# Side-chain changes in a minibinder against a WIYLD domain

The target is a WIYLD domain-containing protein from Andropogoneae, possibly a single domain of it, and the binder is a helical miniprotein of 82 residues.

Target sequence: MPARRPRKGNRRIDAAIDHFGAMGYAARDIRAVVADLLKVYGGPGPDVWRVLEEGSYELVQNRIFEIEEEEKQKQDQQLLLEYHQQQDGQQVEDEPPQVG

Starting binder: SVRRAFSEAKAAYDEVLAFIAENGGENHPELMKYARSANVLIPDAERYLSESDDDSENAMRQLESIRSQFQNHLARVKKIVQ

Folding the sequences together gives this model.
């Protein structure tokens, strides 16, 4: 609805990148988030893009926050694993990340 | 109403700015993206207000989504500062 008119996939991804770029997000990160959401919602198409664009990209913003929380939890689990390895004489192999 | 939904979204953004200002916002670069969110969300909200009839259900839904985004921004800013 704003100046970022949705059309074909390439132009719609550019509009999303511009929207979040004005907030300071890197284009690569926005491409990754949008690709993830398109996959979750059944692939690229005008109906899925409309869902992503609804509410000035609310769903995309929420997904960005979810990914940031997942990365923080993964980092915390990795640090805890490294701490236990140091205490035990440290022969334990890595542990897989906890999956949500 | 669209006018009320806009006022609520604007108030939610004002809470984000007030919290950032009270907690040393210019000295926390990671908070600046939340202050910059207005660069896109407020113009979008103003557009819905100006282009829609006051009883437009679609415009109200869009503005409620914008308000929700500002509420989520406030929650994250509070988490970062704590």
């Amino acid at each position: 609805m704003p100046a970022r008119r949705p059309r074909k996939g390439n132009r719609r991804i550019d509009a999303a990148i511009d929207h979040f770029g004005a907030m300071g997000y890197a284009a690569r990160d926005i491409r990754a988030v949008v690709a993830d959401l398109l996959k979750v919602y059944g692939g690229p198409g005008p109906d899925v893009w409309r869902v992503l664009e609804e509410g000035s990209y609310e769903l995309v913003q929420n997904r960005i926050f979810e990914i940031e929380e997942e990365e923080k939890q993964k980092q915390d689990q990795q640090l805890l694993l490294e701490y236990h390895q140091q205490q035990d004489g440290q022969q334990v192999e890595d542990e897989p990340p906890q999956v949500g | 109403s669209v006018r009320r939904a806009f006022s609520e979204a604007k108030a939610a953004y004002d809470e984000v700015l007030a919290f950032i200002a009270e907690n040393g916002g210019e000295n926390h670069p990671e908070l600046m993206k939340y202050a910059r969110s207005a660069n896109v969300l407020i113009p979008d909200a103003e557009r819905y207000l100006s282009e829609s009839d006051d009883d437009s259900e679609n415009a109200m839904r869009q503005l409620e989504s914008i308000r929700s985004q500002f509420q989520n921004h406030l929650a994250r800013v509070k988490k970062i500062v704590q």

The site includes the target's helical Met23, Phe65 and several glutamates, and a loop containing Glu54, Gly55 and Ser56. Binder helices 2 and 3 lie against it. All structures and outcomes here are computed, not measured in an assay. Each round modifies the reference, the best design so far, and is compared with it.

## The contact with the target loop

Binding after Q69A/R76K is predicted to be far weaker. In the reference, binder Gln69 hydrogen-bonds to the backbone of target Gly55 and Ser56, while binder Arg76 lies against target Phe65 and pairs with Glu68. Alanine cannot make those hydrogen bonds, and lysine keeps the charge without the flat guanidinium group. No reliable pose emerges, and either change could be responsible.

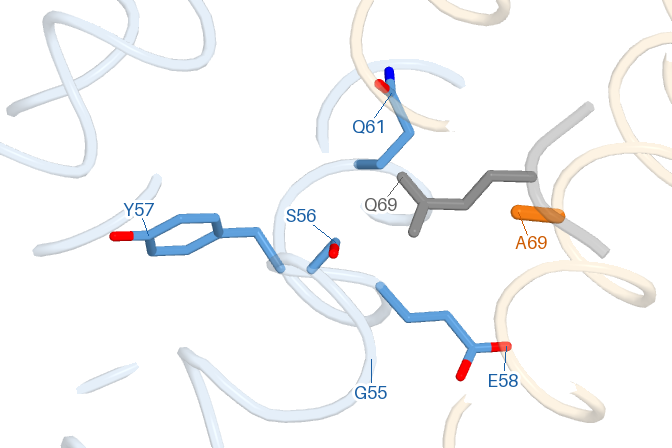
Q69A near target Gly55, Ser56 and Glu58, with the old side chain gray, the new one orange and target residues blue. Dashes in these pictures mark polar contacts in a single prediction; the text goes by what most predictions agree on, which may be fewer bonds.

For D44N/Q69R, predicted binding moves sharply downward. Binder Asp44 originally hydrogen-bonds to target Ser56, and the variant has no dependable placement. Arginine may be too long to reproduce the backbone bonds of binder Gln69, although its effect is not isolated.

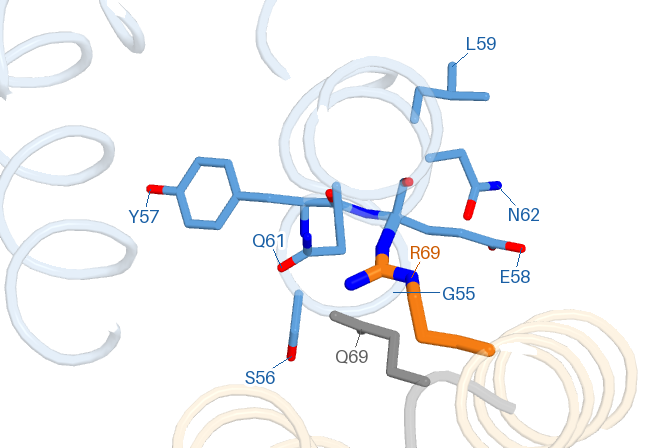
Q69R near target Gly55, Ser56, Glu58 and Gln61.

## Positions outside the contact surface

In the E22D/V77E variant, modelled recognition of the target is improved, and this design becomes the reference. Neither position, on helices 1 and 3 respectively, contacts the target consistently before or after. Binder Ser37 gains a hydrogen bond to target Gln61 and binder Val40 reaches Ala22, while the binder's Gln69 and Arg76 lose their bonds to Ser56 and Glu68. The benefit appears indirect and cannot be assigned to one change.

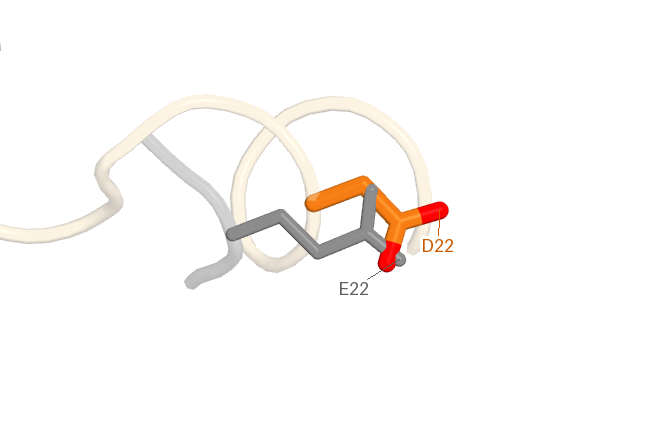
E22D, with no target residue close enough to be drawn.

The E57P variant is predicted to bind the target better and is carried forward. Neither side chain at this helix 3 position makes a lasting contact, and binder Ser68 loses its hydrogen bond to target Glu58, so the contacts do not explain the gain. Proline may help by restricting the binder's backbone.

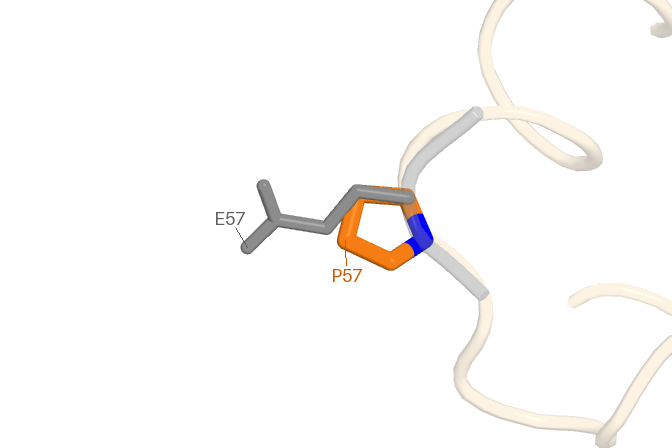
E57P, with no target residue in range.

The S7A/E15A variant probably binds much less strongly, according to the prediction. Both helix 1 positions stay clear of the target. The binder's Ser65 and Ile66 settle against the target loop, but its Ser37 and Val40 lose target Gln61 and Ala22. A shift in the binder's seating is possible, though the cause is unclear.

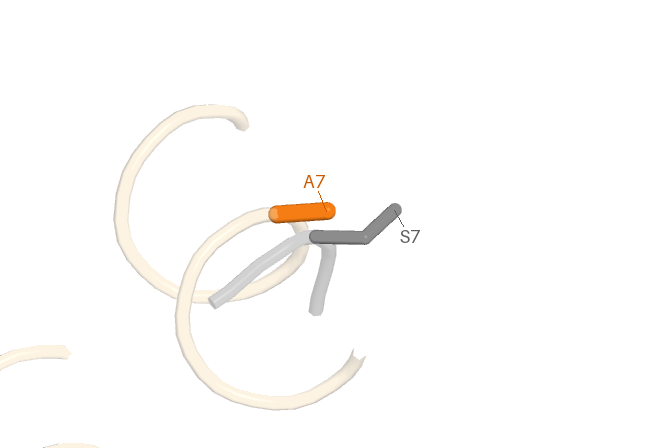
S7A, with no target residue nearby to draw.

## Ser56 and the patch around Phe65

The next round assesses D44N alone, and its computed binding is far weaker than that of the reference. Asparagine keeps the hydrogen bond to target Ser56 but loses the close packing against it. Binder Lys33 also loses its salt bridge to target Glu68, and binder Ser37 and Val40 again release Gln61 and Ala22. The small local difference does not account for so large an effect.

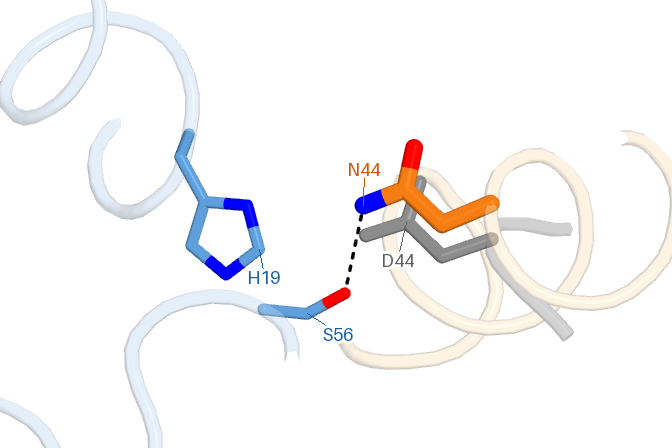
D44N beside target His19 and Ser56.

Binding after N72I/H73F is predicted to be stronger, and both changes enter the reference. Binder Asn72 only grazes target Asn62, whereas isoleucine rests against target Phe65. Phenylalanine at binder position 73 keeps the histidine's contact with Phe65 and adds packing with Gln61. Binder Leu41 also meets target Met23, though the binder's Arg36 and Ser37 lose hydrogen bonds. Covering an exposed aromatic ring with nonpolar groups plausibly explains the pair's gain.

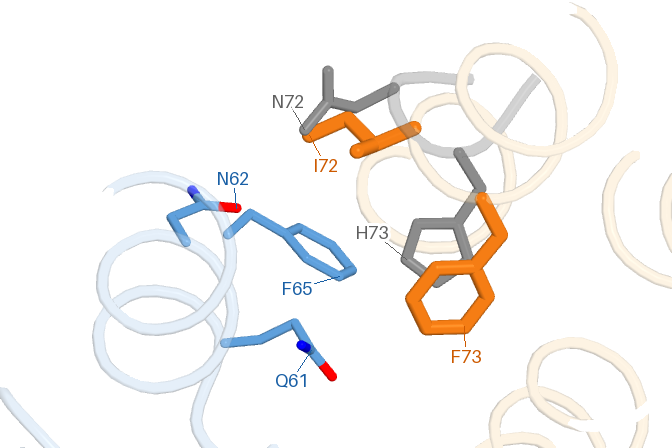
N72I/H73F beside target Gln61, Asn62 and Phe65.

With Y34K/R76M, the direction of predicted binding is steeply downward. Binder Tyr34 and Arg76 both flank target Phe65 in the reference, where the arginine pairs with Glu68 and Glu69. The variant gives up an aromatic ring and those salt bridges together, and it has no well-defined pose.

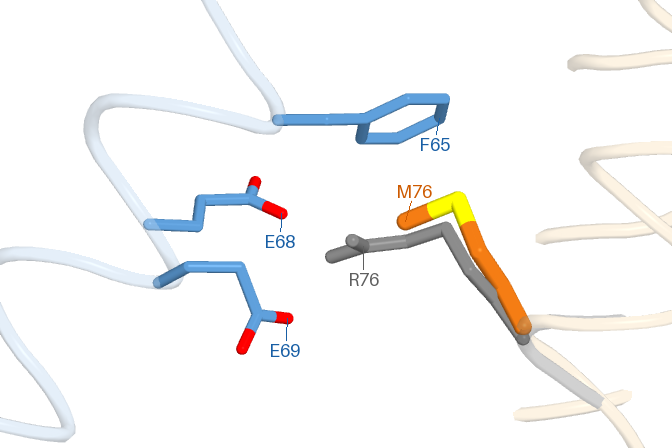
R76M near target Phe65, Glu68 and Glu69, with the variant laid onto the earlier design's pose.

In the K33H/R76K variant, predicted recognition is about equal to that of the reference, which is retained. Histidine at binder position 33 preserves the packing and hydrogen bond with target Tyr25, and trades the Glu68 salt bridge for contacts with Met23. Binder Lys76 still touches target Phe65 but forms no salt bridge. The new Met23 contacts may offset these losses.

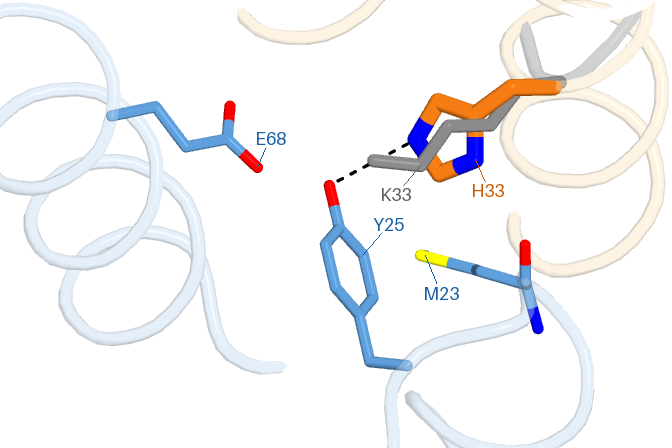
K33H among target Met23, Tyr25 and Glu68.

## The two ends of the site

The R61Q/R76L variant is expected to bind the target far worse. Binder Arg61 pairs with target Glu54 at the loop end, and binder Arg76 with Glu68 and Glu69 at the other. The variant cannot be placed with confidence, perhaps because removing both positive charges leaves a poor match to this acidic surface.

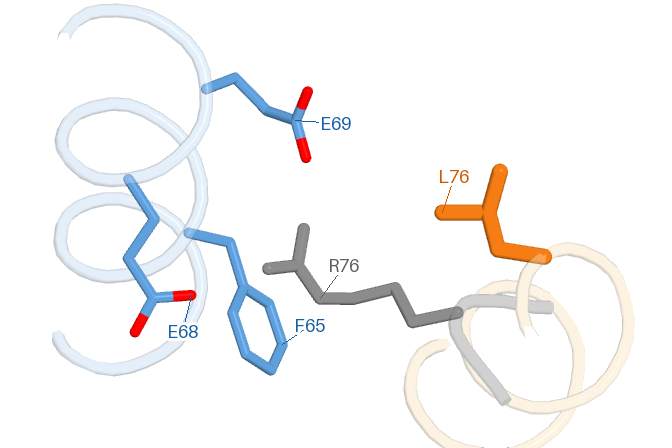
R76L near target Phe65, Glu68 and Glu69, with the variant superposed on the earlier design's pose.

The Q69H variant probably binds much less strongly, as modelled. Binder Gln69 lies along target Glu58 and hydrogen-bonds to the Gly55 backbone, and with histidine no credible pose remains. This single change suggests a need for the reach and geometry of the glutamine amide, consistent with the earlier alanine and arginine variants.

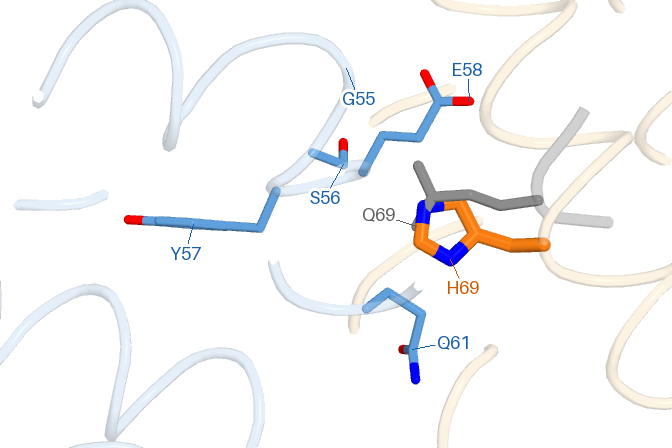
Q69H near target Gly55, Ser56 and Glu58.

When Y34K is assessed on its own, predicted binding is far weaker than that of the reference. The ring of binder Tyr34 leans on target Phe65, and a flexible, charged lysine is probably a poor substitute. The pose is again unresolved, so this change could by itself account for the Y34K/R76M result.

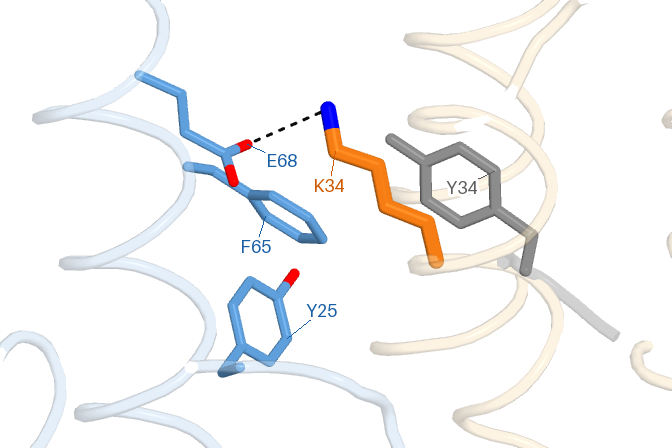
Y34K near target Tyr25, Phe65 and Glu68.

## Met23 and the middle of the interface

Binding after L41V/R76F is computed to be much weaker. Binder Leu41 reaches target Met23, but the shorter valine only brushes His19, Met23 and Ser56. Phenylalanine at binder position 76 contacts target Phe65 and Glu69 without salt bridges, and binder Gln62 loses its hydrogen bond to Glu54. Looser packing and lost charge could both contribute.

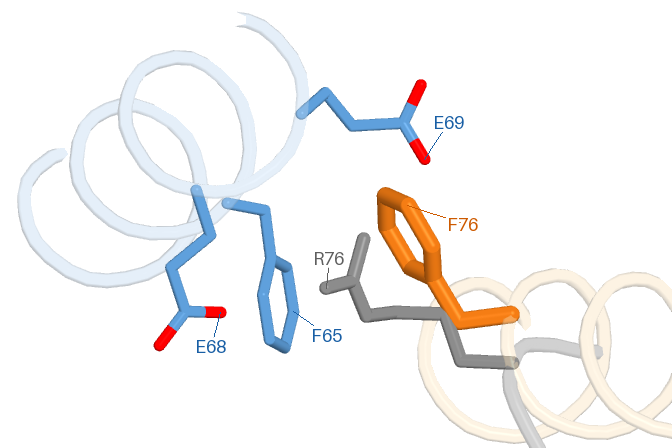
R76F beside target Phe65, Glu68 and Glu69.

For S37I/N58D, predicted binding shows essentially no movement, and the reference stands. Binder Ser37 touches target Met23, and isoleucine extends that contact to Gln61 and Phe65, while binder position 58 remains off the interface. The binder's Leu41 loses Met23 and its Ser65 loses packing with Gly55 and Glu58, which may cancel any gain.

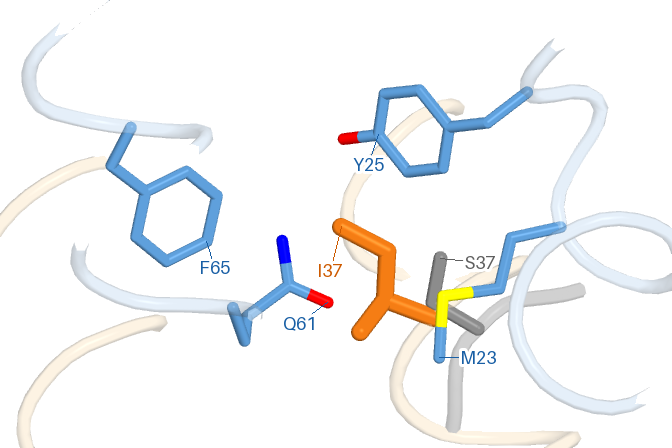
S37I among target Met23, Tyr25, Gln61 and Phe65.

In the D44P variant, modelled recognition is about level with the reference, and the change is not kept. Proline loses the hydrogen bond to target Ser56 and only skims that residue, while binder Leu41 leaves Met23. Neither the bond nor the charge of binder Asp44 therefore seems essential, which leaves the asparagine result unexplained.

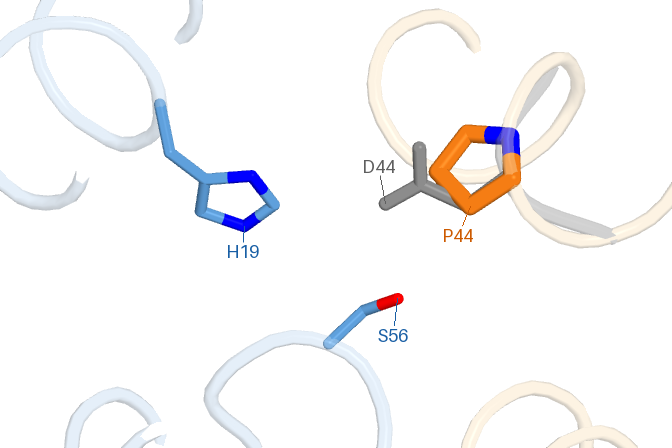
D44P beside target His19 and Ser56.

The V40I/R76Y variant is predicted to bind the target far worse. Binder Val40 fits against target His19, Ala22 and Met23, and the larger isoleucine loses His19. Tyrosine at binder position 76 touches target Phe65 and Glu69 but cannot form salt bridges. Packing by binder Leu41 and Ser65 also recedes, and the effects of the two changes cannot be separated.

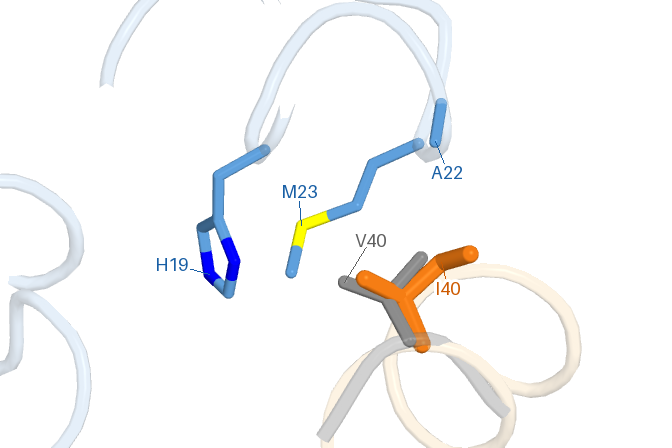
V40I beside target His19, Ala22 and Met23.

The S37E variant probably binds far less strongly, by the prediction. Binder Ser37 sits against target Met23, and the glutamate variant finds no consistent pose. Since the larger isoleucine is tolerated alongside N58D, the likely difficulty is burying a negative charge near target Met23 and Phe65.

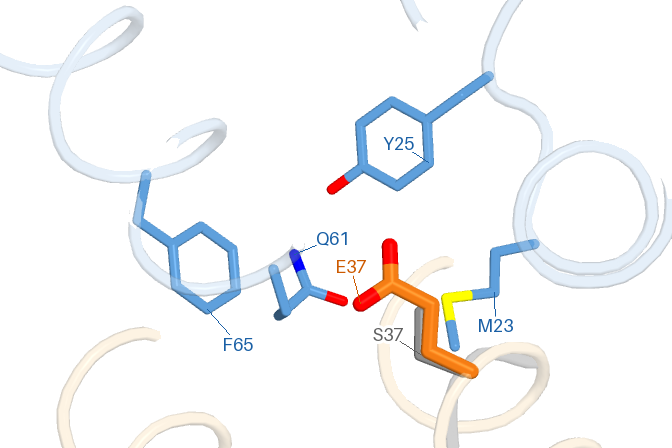
S37E near target Met23, Gln61 and Phe65, with the variant laid onto the earlier design's pose.

Assessed against the reference, S65W has far weaker predicted binding. Binder Ser65 nestles against target Gly55 and hydrogen-bonds to Glu58. Tryptophan gives up both interactions and lies against Glu58 and Gln61. The binder's Tyr34, Gln62 and Ile66 also lose contacts, suggesting that the bulky ring pushes the partners out of register.

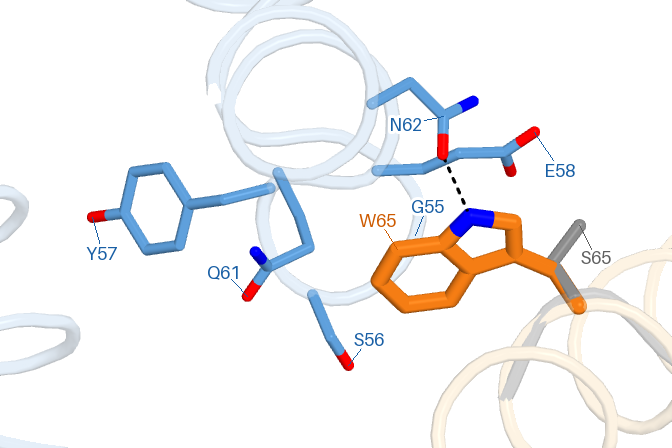
S65W near target Gly55, Glu58 and Gln61, with the old binder laid onto the new pose.

## What the predictions favor

The best design carries E22D/E57P/N72I/H73F/V77E. It has a confidently modelled interface and is predicted to bind far better than the starting binder.

Final binder: SVRRAFSEAKAAYDEVLAFIADNGGENHPELMKYARSANVLIPDAERYLSESDDDSPNAMRQLESIRSQFQIFLAREKKIVQ

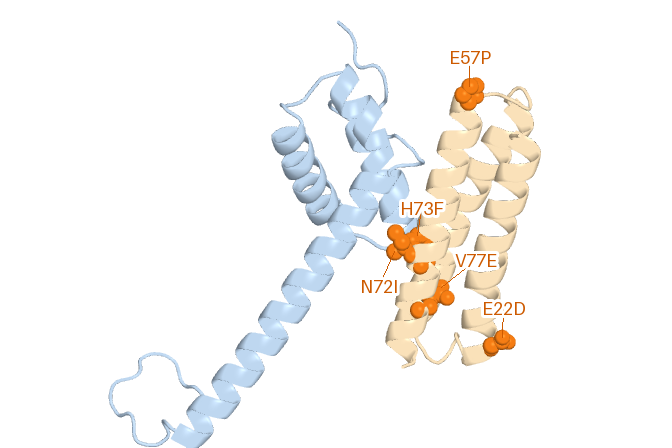
The final complex, with the target pale blue, the binder pale orange and side chains that differ from the start as orange spheres.

The predictions favor aromatic and nonpolar cover for target Phe65, supplied by binder Tyr34, Ile72 and Phe73. Around target Met23, they favor an uncharged residue at binder position 37, with Val40 and Leu41 alongside, although those two are only changed in combinations. At the target loop, they favor glutamine at binder position 69 and a small side chain at 65.

The target's glutamates are met by binder Lys33, Arg61 and Arg76. Every variant with an uncharged residue at 76 is predicted to bind far worse, but each includes a second change, and lysine there is tolerated alongside K33H. Keeping these positive charges is thus a cautious choice, not an established requirement.

The clearest changes to avoid are Y34K, S37E, D44N, S65W and Q69H, each strongly unfavorable alone in the predictions. Binder positions away from the target also move the computed outcome in both directions and should not be assumed neutral.